Side-chain replacements in a nanobody directed at MsrA

A catalytic cysteine, set in a loop among aromatic residues, marked the site studied on bacterial peptide methionine sulfoxide reductase (MsrA). Every structure described here, and every rise or fall in binding, was computed rather than measured.

Target sequence: MEKEAIFAGGCFWCIEAAFVDMEGVLEVTSGYTDHYEAVKVVYDPDKVAYEKLLERFWQQIDPTDPNGQFADVGPQYRTAIFYADDAQKRAAEKSRDELDRSGKFEEPIVTEILPVGEFYPAEDYHQEYYRKNPTHYKLYKAGSGREGYIKKTWGKD

Starting nanobody sequence: QVQLQESGGGLVQAGGSLRLSCAASGTIFSLGTSGWYRQAPGKERELVASINIAGLPWYADSVKGRFTISRDNAKNTVYLQMNSLKPEDTAVYYCAVYIKFGIGGLPPGYYWGQGTQVTVSS

This is the structural model for those sequences.
Amino acid sequence: MEKEAIFAGGCFWCIEAAFVDMEGVLEVTSGYTDHYEAVKVVYDPDKVAYEKLLERFWQQIDPTDPNGQFADVGPQYRTAIFYADDAQKRAAEKSRDELDRSGKFEEPIVTEILPVGEFYPAEDYHQEYYRKNPTHYKLYKAGSGREGYIKKTWGKD
Amino acid sequence: QVQLQESGGGLVQAGGSLRLSCAASGTIFSLGTSGWYRQAPGKERELVASINIAGLPWYADSVKGRFTISRDNAKNTVYLQMNSLKPEDTAVYYCAVYIKFGIGGLPPGYYWGQGTQVTVSS
Repeated sequence: MEKEAIFAGGCFWCIEAAFVDMEGVLEVTSGYTDHYEAVKVVYDPDKVAYEKLLERFWQQIDPTDPNGQFADVGPQYRTAIFYADDAQKRAAEKSRDELDRSGKFEEPIVTEILPVGEFYPAEDYHQEYYRKNPTHYKLYKAGSGREGYIKKTWGKD
Repeated sequence: QVQLQESGGGLVQAGGSLRLSCAASGTIFSLGTSGWYRQAPGKERELVASINIAGLPWYADSVKGRFTISRDNAKNTVYLQMNSLKPEDTAVYYCAVYIKFGIGGLPPGYYWGQGTQVTVSS
């Protein structure tokens, strides 16, 4: 049976791209929940565990930034994990605690763990924007600092 | 180039209300997150309210419950209803839109208005 996971990690194009090619991920939709830019990931739990989605999510964000993500400042770009049930909540909390205790970051992890609310898909022209306007997307991706951060922190793009 | 123009500021007694308007010269508010910022003398500019493309608002704790942001895309206008005003709300209020990706042929970045003065007397 399909399950849903919702993440806010700053620019939803960047977070969408992180999940779209994972085995077991069936659909990724960019949108909004509360004030956040967010993505909704539909996945097959027999092919990919929620914990693997969490691992991928943590690798995309600066979880110590209380004001935004990289070049994007504002409450809509703050990080959060939205849980749909107690199992997701416990997994998210466990993953945050383990990351915090790992000593990987010098500042506390501020990513919020919140109950899922209503998710509003972005309008169709926002979906696939990186394909529709690749020159502007490439300039943003190169200049935002996210790619450089991921490589420095995790040793990969 | 799209320009933003604030109006509705002025002098008001504590406990009073004001409604700020931000009119745009072209389509912009459906393309990015809009916000109201304020800057009091000797302080840094701070975001007090924002409204995203989906129409969902955010408020700073200092104004939550007193201020309401809204948007009318047909009129290219964003509003800030300010109720129960306090002397601490005295500031120049600026509207802004953040365009993340150059959508609609607009260069990415912040688009700012010139500001409108709000003065709340005790």

Residues were numbered sequentially along each chain, without an antibody numbering scheme. Each round altered the template, meaning the best design so far, and was compared with it. Replacements were made only in the nanobody's binding loops, CDR1 to CDR3.

Round 1. The phenylalanine 101 to arginine variant was set against the template, and its predicted binding was far inferior. In CDR3, Phe101 had rested on target Tyr140 and made a backbone hydrogen bond to Tyr129. The variant could not be placed reliably. Arginine retains the backbone groups, so the likelier problem was a flexible, charged side chain in aromatic surroundings.

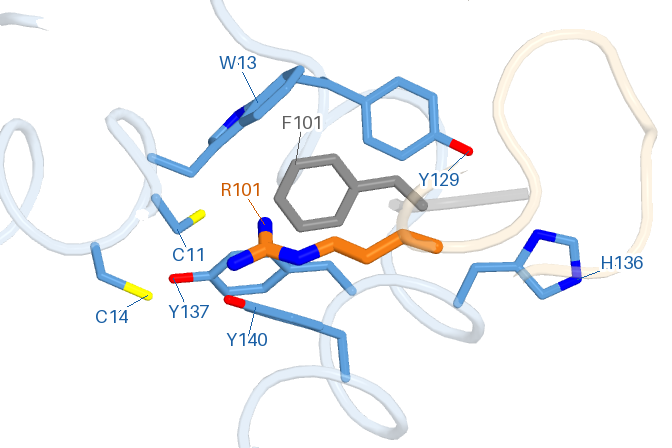
Phenylalanine 101 to arginine, laid onto the template's pose, with the old side chain gray, the new one orange, and target residues including Trp13, Tyr129 and Tyr140 blue. These views use one predicted model apiece and draw its polar contacts as dashes; the description keeps to bonds found in a majority of the models.

Round 2. Changing lysine 100 to proline sharply reduced predicted binding. This CDR3 lysine had formed a salt bridge with target Glu37. Proline has neither the charge nor the reach for that pairing and also restricts the backbone, and either change could explain the result. No dependable pose emerged.

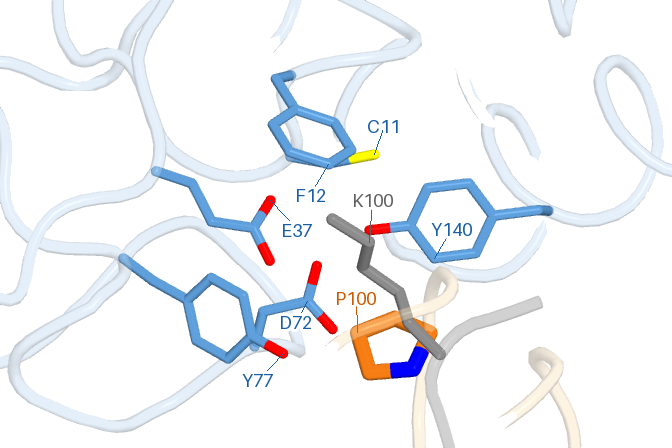
Lysine 100 to proline, with target residues including Cys11, Phe12 and Glu37.

Round 3. Tyrosine 98 to arginine was flagged for a large predicted loss of affinity. Tyr98, in CDR3, had hydrogen-bonded to target Asp72 and lain against Tyr77. Arginine might in principle pair with an aspartate, but the modelled complex was uncertain, suggesting that positive charge was no substitute for the ring.

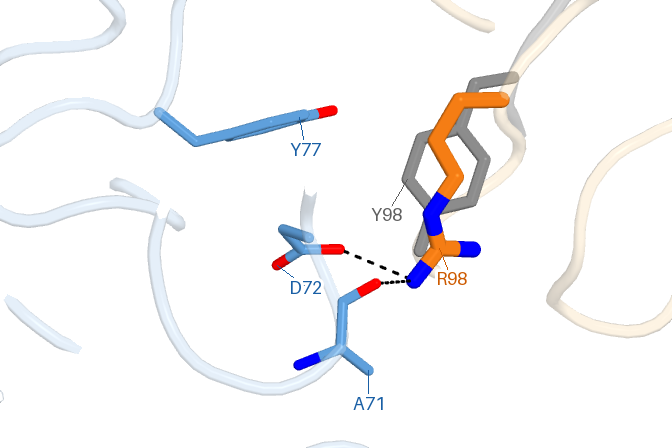
Tyrosine 98 to arginine, with target Ala71, Asp72 and Tyr77.

Round 4. Tyrosine 98 to threonine seemed to hurt predicted binding. Threonine kept a hydroxyl, but on a side chain probably too short to reach target Asp72 or cover Tyr77. Its contacts could not be established.

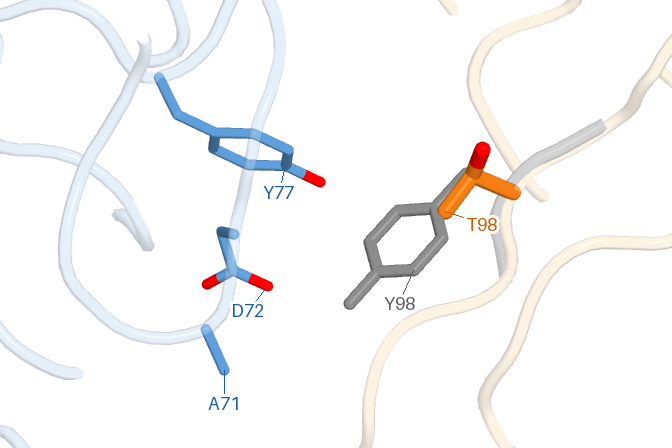
Tyrosine 98 to threonine, laid onto the template's pose, with target Ala71, Asp72 and Tyr77.

Round 5. With asparagine 52 changed to leucine, predicted binding went down. The CDR2 asparagine had hydrogen-bonded to the backbone of target Asp34. Leucine is similar in size but has no polar side-chain atoms, so it presumably left that backbone group without a partner. The variant's position on the target was unresolved.

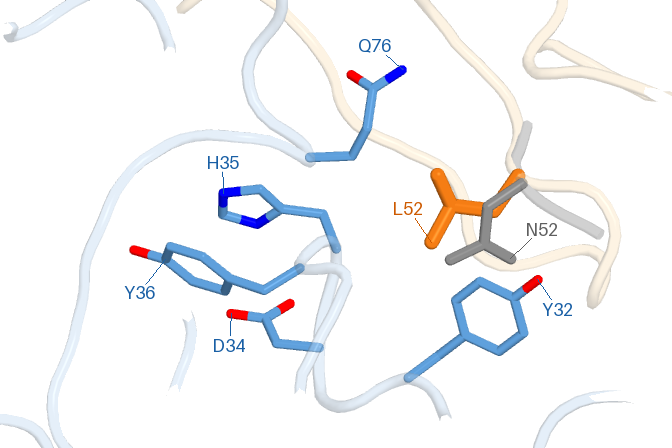
Asparagine 52 to leucine, with target residues including Asp34, His35 and Gln76.

Round 6. The proline 57 to threonine variant proved inferior to the template in predicted binding. Pro57, in CDR2, had only grazed target Asp34 and His35, and the variant gave no trustworthy pose. Such light contacts hardly explained the loss. The proline may instead have braced its neighbors Leu56 and Trp58, both of which lay against the target.

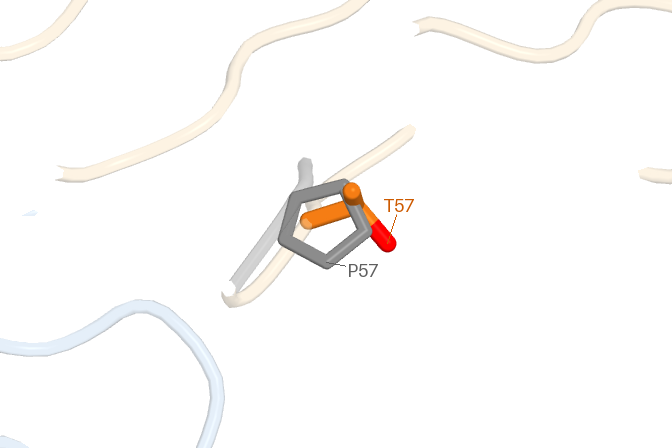
Proline 57 to threonine, with no target residue near enough to be drawn.

Round 7. Replacing tyrosine 98 with leucine reduced predicted binding. Leucine offered hydrophobic bulk without a flat ring or hydroxyl, and its placement was again uncertain. Charged, small polar and aliphatic residues had now all fallen short here, suggesting that tyrosine's length and shape suited the surface around target Tyr77.

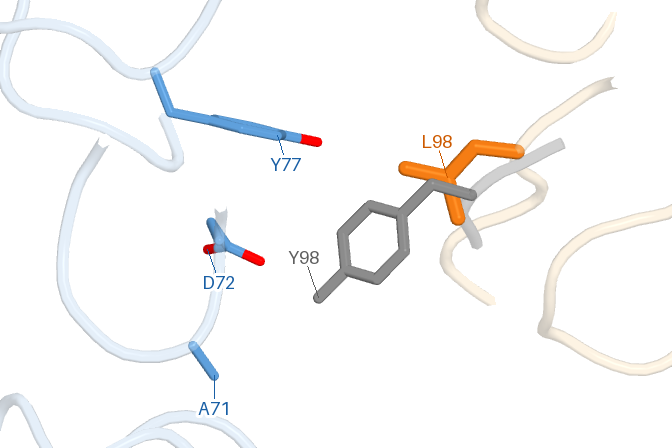
Tyrosine 98 to leucine, with target Ala71, Asp72 and Tyr77.

Round 8. Leucine 31 to isoleucine, threonine 33 to valine, asparagine 52 to methionine and isoleucine 53 to proline were together flagged for a predicted loss of affinity. In CDR1, position 31 made no lasting contact in either form, and Val33 met target Gln76 as threonine had. In CDR2, Met52 gave up the hydrogen bond to Asp34 and lay against target Tyr32, His35 and Gln76. Pro53 lost isoleucine's faint touch on Tyr32, while the nanobody's Leu56 gained contact with that ring. As in round 5, added hydrophobicity may not have repaid the missing hydrogen bond, although no single replacement could be blamed.

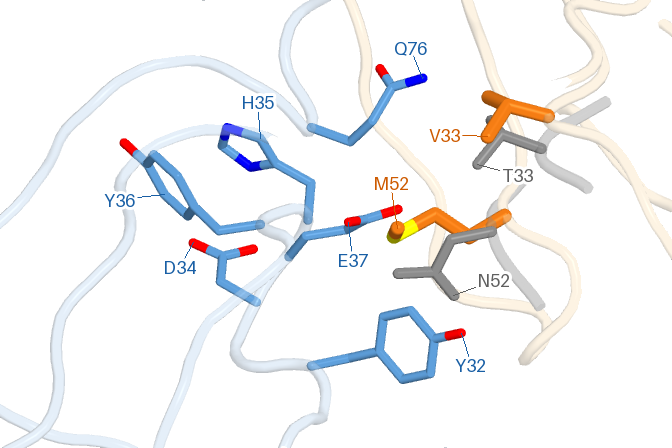
Asparagine 52 to methionine and threonine 33 to valine, with target residues including Tyr32, Asp34, His35 and Gln76.

Round 9. Serine 30 to tyrosine, leucine 31 to phenylalanine, leucine 56 to tyrosine and glycine 102 to lysine, made together, appeared to hurt predicted binding badly. The two CDR1 positions had made no persistent target contact. Leu56 had nestled against target Asp34 and Tyr120, and Gly102 had brushed Tyr129 and His136. All four replacements added bulk, but without a credible pose their effects could not be separated.

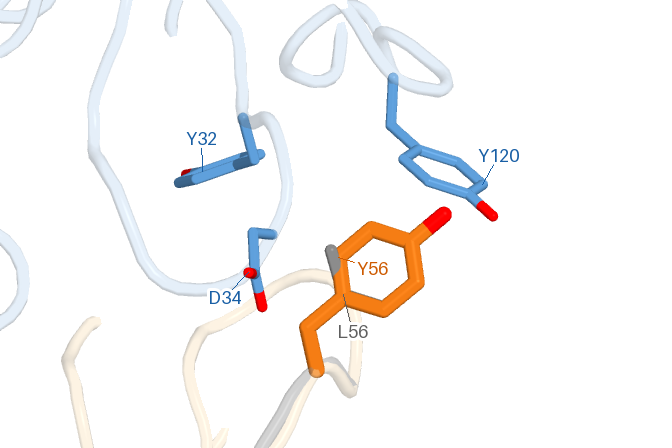
Leucine 56 to tyrosine, laid onto the template's pose, with target Tyr32, Asp34 and Tyr120.

Round 10. On changing leucine 56 to asparagine, predicted binding fell. The variant was not placed with confidence. A polar amide of similar size would probably cover target Asp34 and the Tyr120 ring less well than leucine's branched hydrocarbon had.

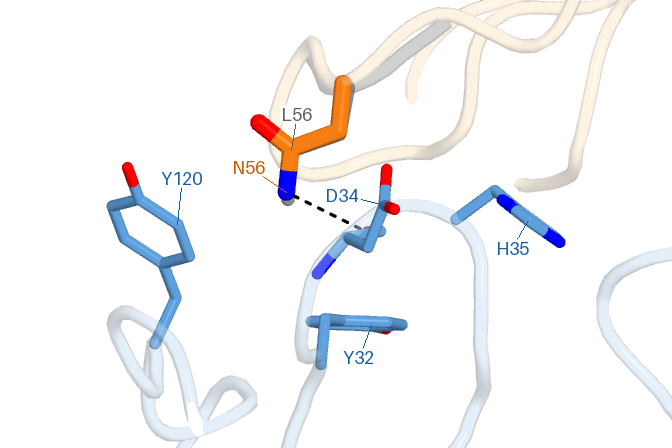
Leucine 56 to asparagine, with target Tyr32, Asp34, His35 and Tyr120.

Round 11. The serine 30 to tyrosine variant, now tested alone, was far inferior to the template in predicted binding. Ser30 had no regular target contact and the variant's pose was unreliable, so contacts did not explain the result. This replacement could by itself have accounted for the loss in round 9.

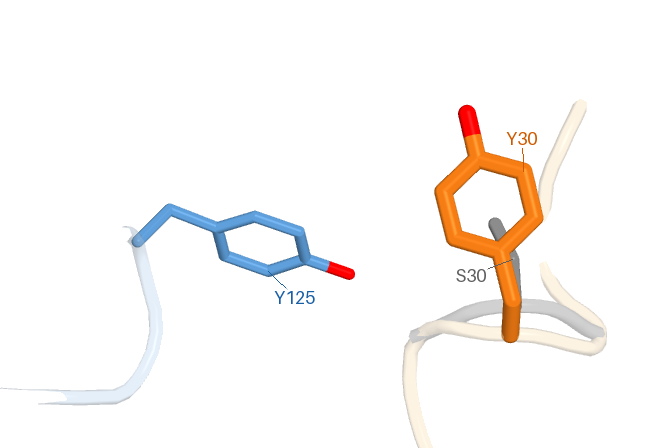
Serine 30 to tyrosine, laid onto the template's pose, with target Tyr125.

Round 12. Changing tyrosine 110 to phenylalanine greatly reduced predicted binding. This CDR3 tyrosine had hydrogen-bonded to the backbone of target Val73. No firm pose was obtained, but phenylalanine lacks only the hydroxyl, which pointed to that group as an anchor in this template.

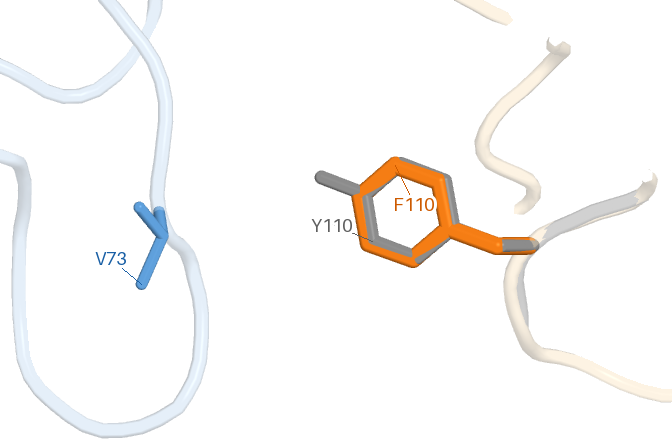
Tyrosine 110 to phenylalanine, laid onto the template's pose, with target Val73.

Round 13. Alanine 54 to proline was flagged for a large predicted gain in affinity. In CDR2, alanine had contacted only target Tyr32, whereas proline reached both Tyr32 and Tyr120. Proline's ring sits well against aromatic faces and may also have stiffened the loop. Elsewhere, the nanobody's Tyr98 lost its hydrogen bond to Asp72, which suggested that this bond was dispensable. The variant became the template.

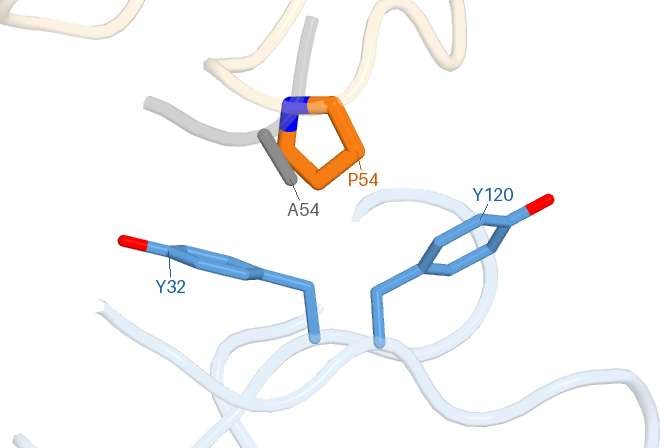
Alanine 54 to proline, with target Tyr32 and Tyr120.

Round 14. Isoleucine 53 to proline seemed to help predicted binding, and was carried forward. In this template, both residues at this CDR2 position lay against target Tyr32, so no new partner explained the gain. Consecutive prolines may have held the loop in a favorable shape. The same replacement had been part of the unfavorable set in round 8, but there it accompanied three others and preceded Pro54.

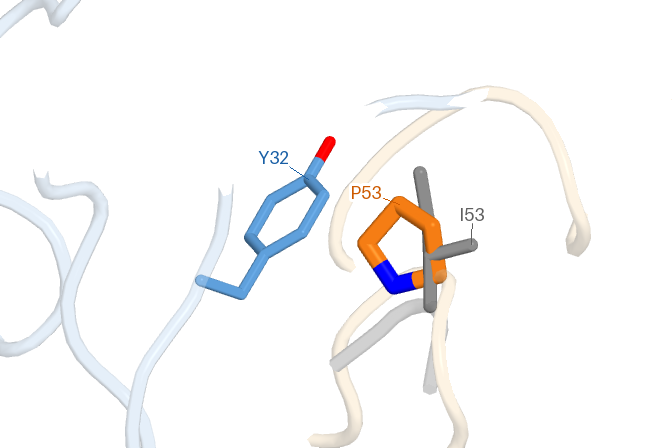
Isoleucine 53 to proline, with target Tyr32.

Round 15. With glycine 102 to aspartate, isoleucine 103 to proline, glycine 104 to lysine and glycine 105 to serine, predicted binding went up, and all four CDR3 replacements entered the template. Pro103 kept isoleucine's contact with target Tyr125. Asp102 lost glycine's marginal contact with the same residue, and positions 104 and 105 had no stable partner before or after. Exchanging three glycines and adding a proline may have made the loop less mobile, but the contacts showed no cause and no one replacement could be credited.

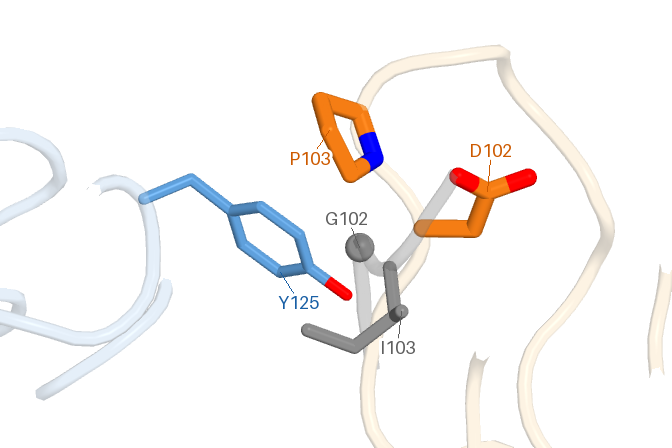
Isoleucine 103 to proline and glycine 102 to aspartate, with the old nanobody laid onto the new pose and target Tyr125 drawn.

Round 16. The proline 54 to isoleucine variant was inferior to the template in predicted binding, and proline was retained. Isoleucine still touched both target Tyr32 and Tyr120. Reaching the two rings was thus apparently not enough, and proline's advantage over both alanine and isoleucine probably involved its compact ring or constrained backbone.

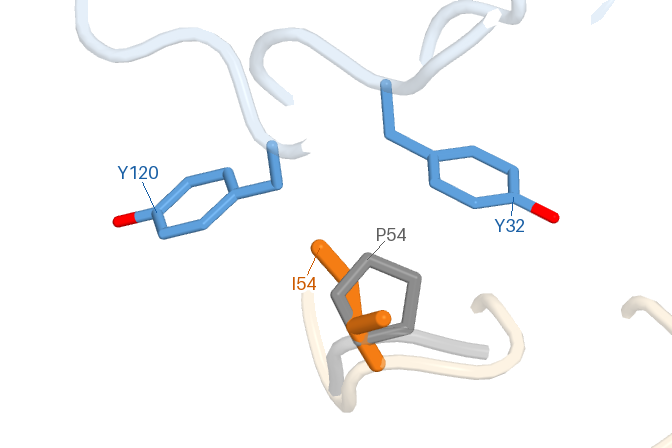
Proline 54 to isoleucine, with target Tyr32 and Tyr120.

The best design was that of round 15, carrying Pro53, Pro54, Asp102, Pro103, Lys104 and Ser105. Its interface was confidently modelled, and its predicted binding far exceeded that of the starting nanobody.

Final nanobody sequence: QVQLQESGGGLVQAGGSLRLSCAASGTIFSLGTSGWYRQAPGKERELVASINPPGLPWYADSVKGRFTISRDNAKNTVYLQMNSLKPEDTAVYYCAVYIKFDPKSLPPGYYWGQGTQVTVSS

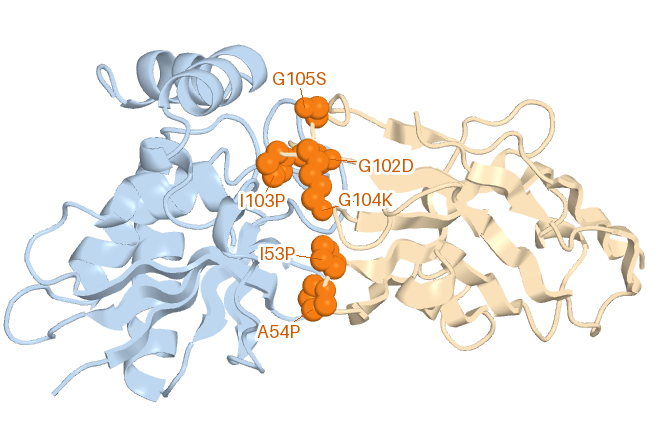
The whole final complex, with the target pale blue, the nanobody pale orange, and side chains that differ from the start as orange spheres.

Overall, the predictions favored compact, constrained residues against the target's tyrosines, supported by a few polar anchors. In CDR2, this meant Pro53 and Pro54 on target Tyr32, Pro54 and hydrophobic Leu56 on Tyr120, and the amide of Asn52 bonded to the Asp34 backbone. In CDR3, it meant the ring of Tyr98 on target Tyr77, aromatic Phe101 against Trp13 and Tyr129, and Pro103 on Tyr125 within a loop with fewer glycines. Long, positive Lys100 paired with target Glu37 and lay along Cys11 and Trp13. The nanobody's Thr33 on Gln76, framework Leu47 on Pro75, and Trp58 on His35 and Pro75 completed the interface, though none was varied alone.

The predictions argued against arginine in place of either aromatic residue at nanobody positions 98 and 101, smaller residues at 98, proline at 100, hydrophobic residues at 52, isoleucine for proline at 54, asparagine at 56, threonine at 57 and tyrosine at 30. They also favored keeping the hydroxyl of Tyr110, although its hydrogen bond to target Val73 was not among the final contacts.